# Mutating a nanobody against the toxin RelE

Our target is the addiction module toxin RelE from Lactobacillaceae: MKVIEFDFYDWDEFEDYLGSLPDKDAAKLLAVINNIEEQGLAIAERQKWTKKLEPNLYEIRSKLASNIQRAIYFHWENNRYVITQGFTKKTQKTPKREIKKGLRRRDIYERRHHHE

Our binder starts as this nanobody: EVQLVESGGGLVQPGGSLTLSCAASGSKFVPSSMAWYRQAPGKKRELVAGIFKLGLTGYMDSVKGRFTISRDNAKNSVYLQMNSLRAEDTAVYYCAARTRDADELKEYWGQGTLVTVSS

We number each chain sequentially, without an antibody scheme. The site on RelE has a hydrophobic patch, including Phe8, Trp11, Leu18 and Leu30, alongside the acidic Asp7, Asp12, Glu15, Asp16 and Asp23. The nanobody's CDR2 loop covers the patch, while CDR1, CDR3 and the framework meet the acids.

Every structure and binding effect here is computed, so treat each as a plausible guess that no measurement has confirmed. We compare each variant with its parent, the best design so far.

## F52L

In CDR2, Phe52 rests against the target's Phe8, Trp11, Phe14, Glu15, Leu18 and Leu30. The F52L variant is predicted to lose affinity. Leucine reaches only Trp11 and Leu18, so it probably takes the broad ring to fill this space.

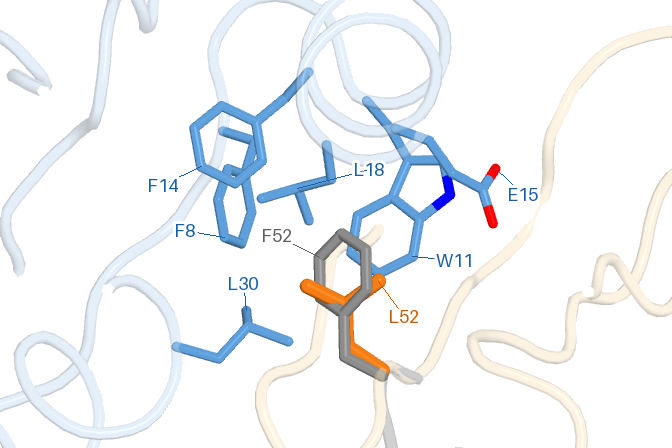
F52L, with the old side chain gray, the new one orange, and target Phe8, Trp11, Phe14, Glu15, Leu18 and Leu30 blue. Only one of the repeated predictions is pictured each time, with dashes for its possible hydrogen bonds; a bond that most other predictions lack is treated as absent in the text.

## I51L

Next door, Ile51 only grazes the target's Trp11. We class the predicted affinity of I51L as compromised. Leucine grazes Trp11 too, so the contacts don't explain the loss.

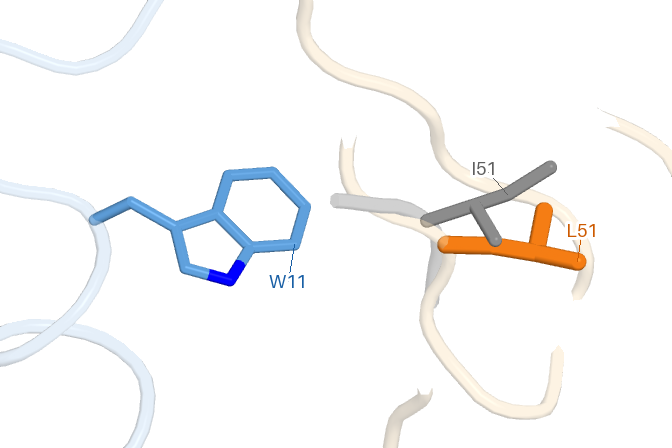
I51L beside target Trp11.

## R98N

In CDR3, Arg98 lies against the target's Glu15 and forms salt bridges with it and Asp16. With R98N in place, modelled binding stays about level. Asparagine hydrogen-bonds to Glu15, which may offset the lost bridges. We keep the parent.

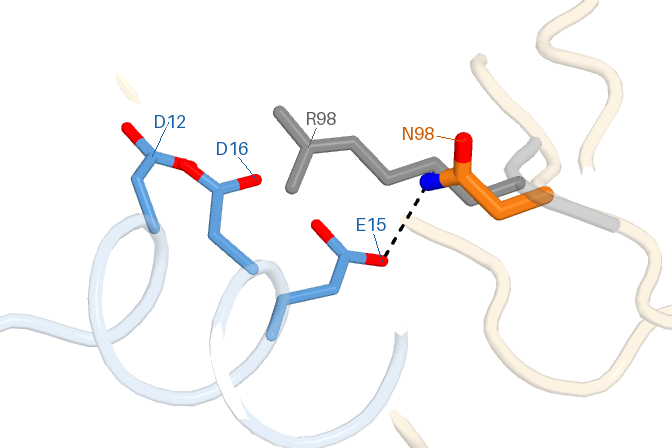
R98N with target Asp12, Glu15 and Asp16.

## G55D

Back in CDR2, Gly55 just brushes the target's Lys2. The G55D variant is expected to roughly match the parent's affinity. A backbone hydrogen bond to Lys2 appears while binder Leu54 leaves target Leu30, perhaps an even trade. Glycine stays.

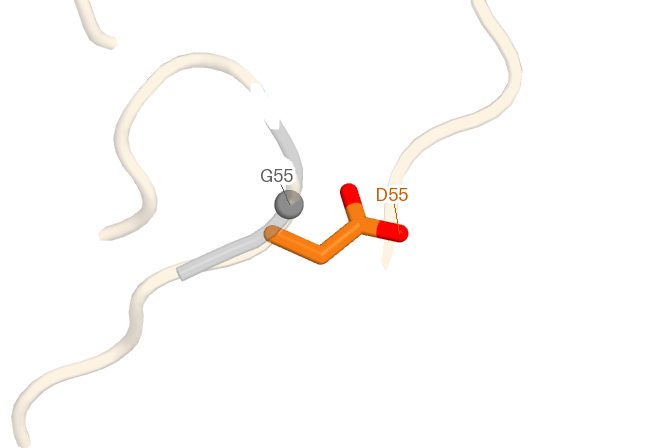
G55D, with no target residue near enough to draw.

## G50Q

Gly50, also in CDR2, makes faint contact with the target's Trp11. For G50Q, predicted affinity is severely compromised. No reliable bound arrangement emerges, so we can only suspect that glutamine lacks room.

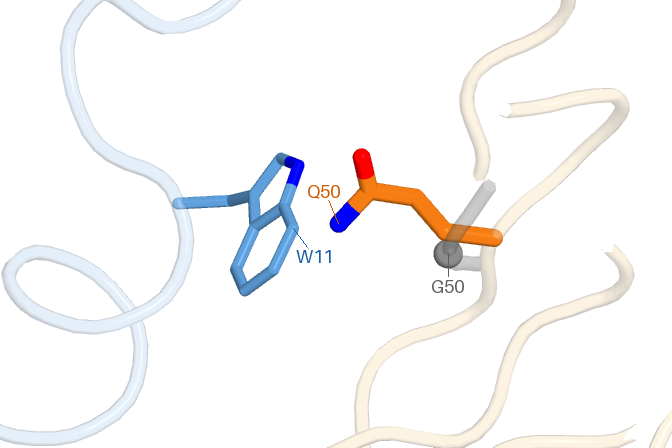
G50Q beside target Trp11.

## L56Y

The binder's Leu56 sits against target Phe8, Ile33 and Glu37. With L56Y in place, computed binding falls sharply. The complex is too uncertain to read contacts from, but tyrosine may be too bulky here.

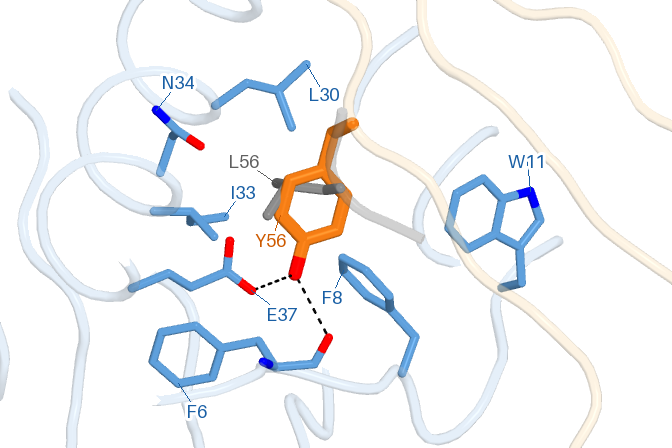
L56Y among target Phe6, Phe8, Trp11, Leu30, Ile33, Asn34 and Glu37.

## G50R

Now arginine replaces Gly50, at the fringe of the target's Trp11. This variant is predicted to lose a great deal of affinity. Arginine meets Trp11 and forms salt bridges with target Asp12 and Glu15, which sounds attractive. But binder Tyr37, Phe52 and Leu56 lose contacts with target Asp12, Phe8 and Glu37, respectively. Accommodating it seems to disturb the surrounding interface.

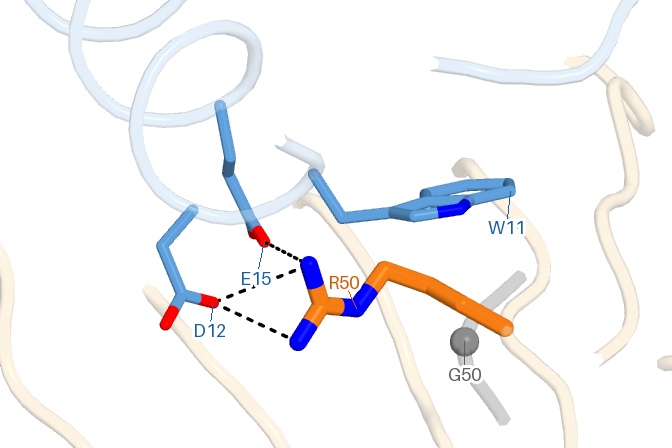
G50R with target Trp11, Asp12 and Glu15.

## R98E

Here we reverse the charge of Arg98, the partner of target Glu15 and Asp16. Predicted affinity for R98E is badly compromised, and the nanobody cannot be placed with confidence. Since neutral asparagine is tolerated, repulsion between acids is a likelier cause than the missing salt bridges.

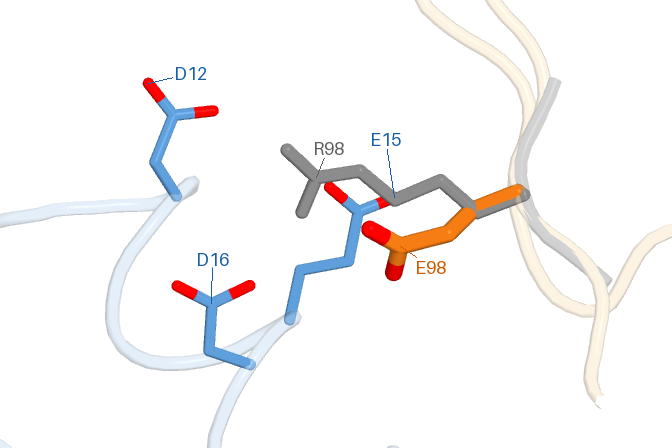
R98E with target Asp12, Glu15 and Asp16.

## G50I

What about a hydrophobic side chain where Gly50 skims the target's Trp11? With G50I in place, modelled binding drops steeply. Isoleucine does lean on Trp11, but binder Arg100 loses its salt bridge to target Asp23, and binder Asp61 trades packing against target His113 for a bridge to Arg80. The added bulk may shift the whole nanobody.

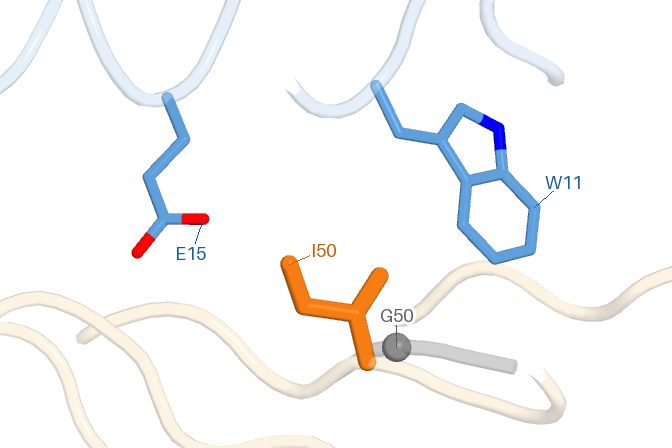
G50I with target Trp11 and Glu15.

## G50P and I51L

This variant changes both Gly50 and Ile51, each in marginal contact with target Trp11. It is expected to lose much of its affinity, and it yields no trustworthy complex. Proline may distort the backbone, though I51L is also unfavorable alone.

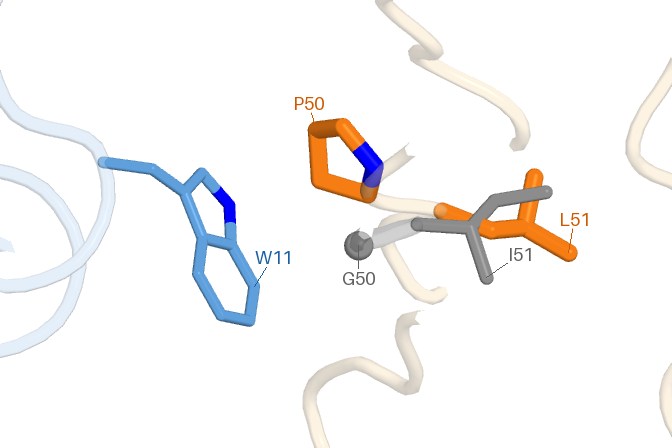
G50P and I51L beside target Trp11.

## G50S

Serine adds just a small side chain where Gly50 borders target Trp11. We class its predicted affinity as heavily compromised, with no dependable pose. Because small, large, polar and hydrophobic replacements all fare badly, this position probably needs glycine's tiny size or its backbone freedom.

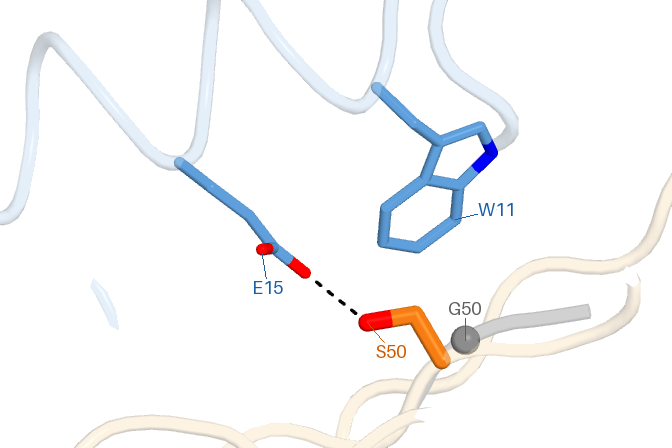
G50S with target Trp11 and Glu15.

## L54F and L56V

In CDR2, Leu54 contacts target Leu30 and Ala31, while Leu56 contacts target Phe8, Ile33 and Glu37. With L54F and L56V in place, predicted binding rises greatly.

Phe54 keeps the old contacts and adds target Ala27 and Asn34. Val56 gives up Glu37 and picks up Leu30 and Asn34. A larger ring beside a smaller branched residue plausibly fits this helix more closely, though we cannot credit either mutation alone. This variant becomes the parent.

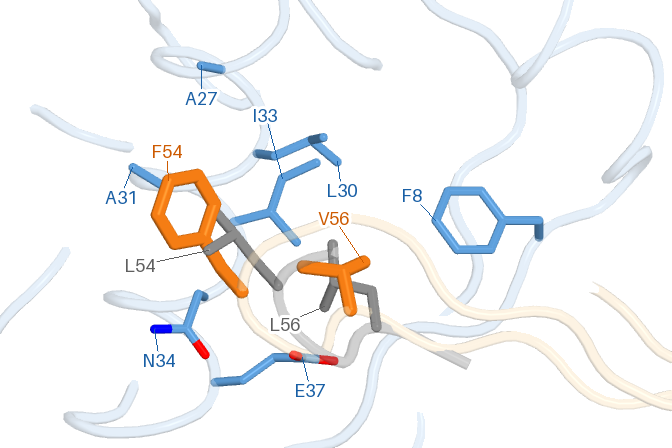
L54F and L56V among target Phe8, Ala27, Leu30, Ala31, Ile33, Asn34 and Glu37.

## V56I

Our new Val56 touches target Phe8, Leu30, Ile33 and Asn34. The V56I variant is predicted to keep about the same affinity. Isoleucine has the same partners, although binder Phe54 slips off target Ala27. The extra carbon apparently adds little, and we retain valine.

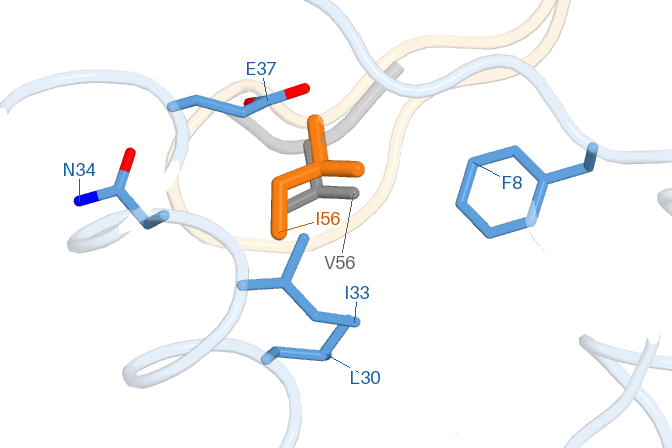
V56I among target Phe8, Leu30, Ile33, Asn34 and Glu37.

## K53L

Lys53, in CDR2, scarcely reaches the target's Leu30. For K53L, computed affinity is improved. Leucine settles against Leu30, probably suiting that hydrophobic surface better than a charged residue does. We carry K53L forward.

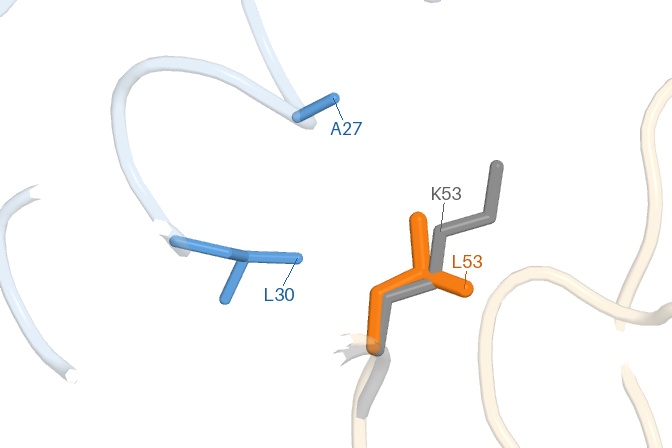
K53L with target Ala27 and Leu30.

## L105V

Over in CDR3, Leu105 lies on the target's Gly19. With L105V in place, expected binding holds roughly steady. Valine preserves that contact, suggesting a shorter side chain is enough. The parent is unchanged.

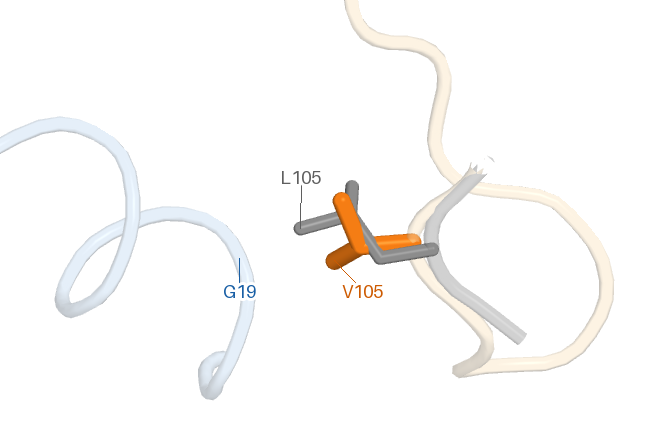
L105V beside target Gly19.

## G58K

Gly58, in CDR2, lightly contacts target Phe8 and Trp11. The G58K variant is predicted to gain affinity. Lysine stretches along both rings, hydrogen-bonds to the Phe8 backbone and forms a salt bridge with target Asp7.

Its hydrocarbon stem and charged tip seem to suit this border between aromatic and acidic residues. That apparently outweighs the costs, which include binder Lys64 losing its own bridge to Asp7 and binder Asp61 sitting near that acid. This is our new parent.

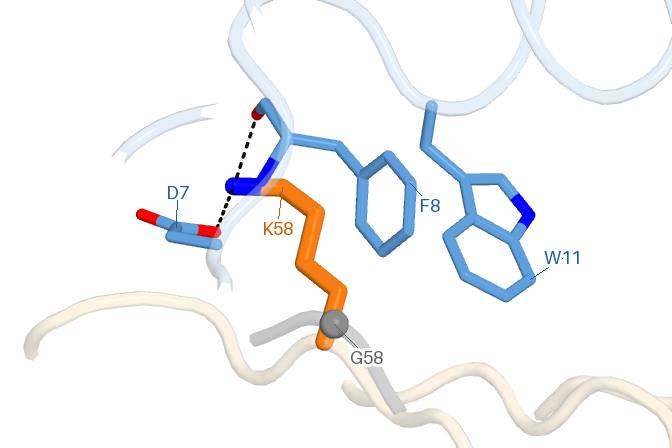
G58K with target Asp7, Phe8 and Trp11.

## F54P

The binder's Phe54 spans target Ala27, Leu30, Ala31 and Asn34. Modelled affinity for F54P is severely compromised. Proline retains only Leu30 and Asn34, and binder Leu53 comes away from Leu30. Removing the aromatic ring and constraining the loop may both contribute.

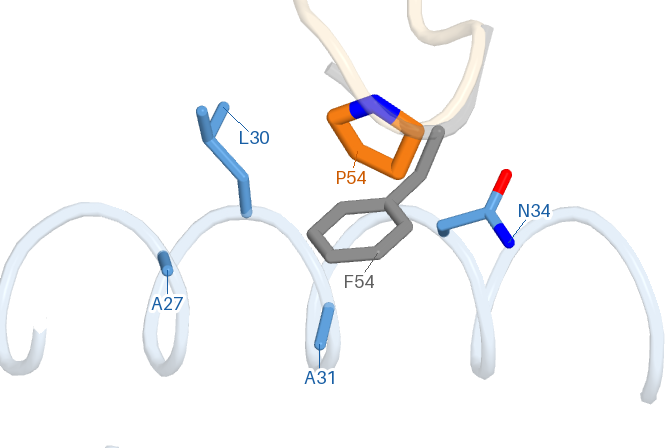
F54P with target Ala27, Leu30, Ala31 and Asn34.

## S33R

In CDR1, Ser33 nestles against the target's Glu15 and hydrogen-bonds to it. With S33R in place, predicted binding falls a long way. Arginine forms a salt bridge with Glu15 and reaches target Trp11, but binder Leu53 loses target Leu30. The long side chain probably crowds the interface, and serine stays.

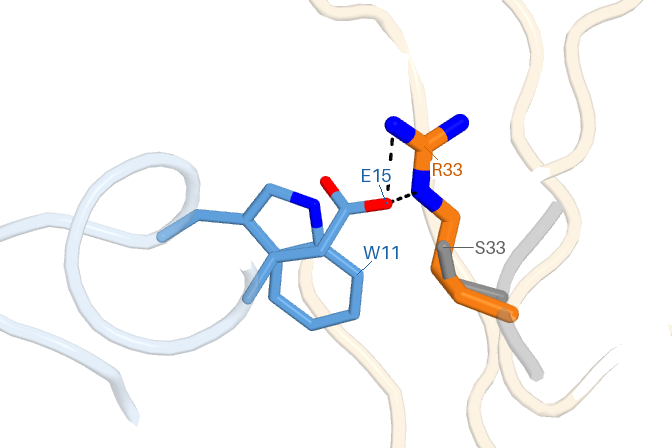
S33R with target Trp11 and Glu15.

## K53L, L54F, L56V and G58K together

Our best design, predicted to bind far better than the starting nanobody, is this: EVQLVESGGGLVQPGGSLTLSCAASGSKFVPSSMAWYRQAPGKKRELVAGIFLFGVTKYMDSVKGRFTISRDNAKNSVYLQMNSLRAEDTAVYYCAARTRDADELKEYWGQGTLVTVSS

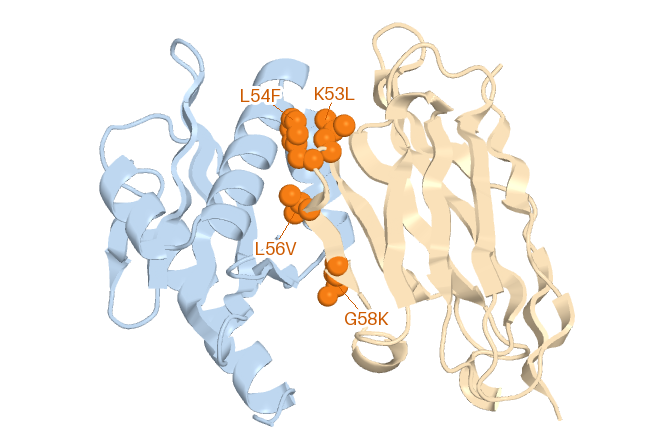
The whole final complex, with the target pale blue, the binder pale orange, and side chains that differ from the start as orange spheres.

So what does RelE want from a binder? The predictions favor a hydrophobic CDR2 over the target's Phe8, Trp11 and the helix bearing Leu30. In the binder, that means phenylalanine at 52, leucine at 53, and phenylalanine at 54 paired with valine or isoleucine at 56.

Toward the target's acids, they favor lysine at binder position 58, a small serine at 33, and arginine or asparagine at 98. Binder Tyr37 and Arg100 also meet acids in the final model, though no variant tests them.

They argue against replacing the binder's Gly50, and against leucine at 51 or 52, proline at 54, tyrosine at 56 and glutamate at 98. And as arginine at 33 or 50 suggests, a new salt bridge is unlikely to pay if it disturbs the packing around it.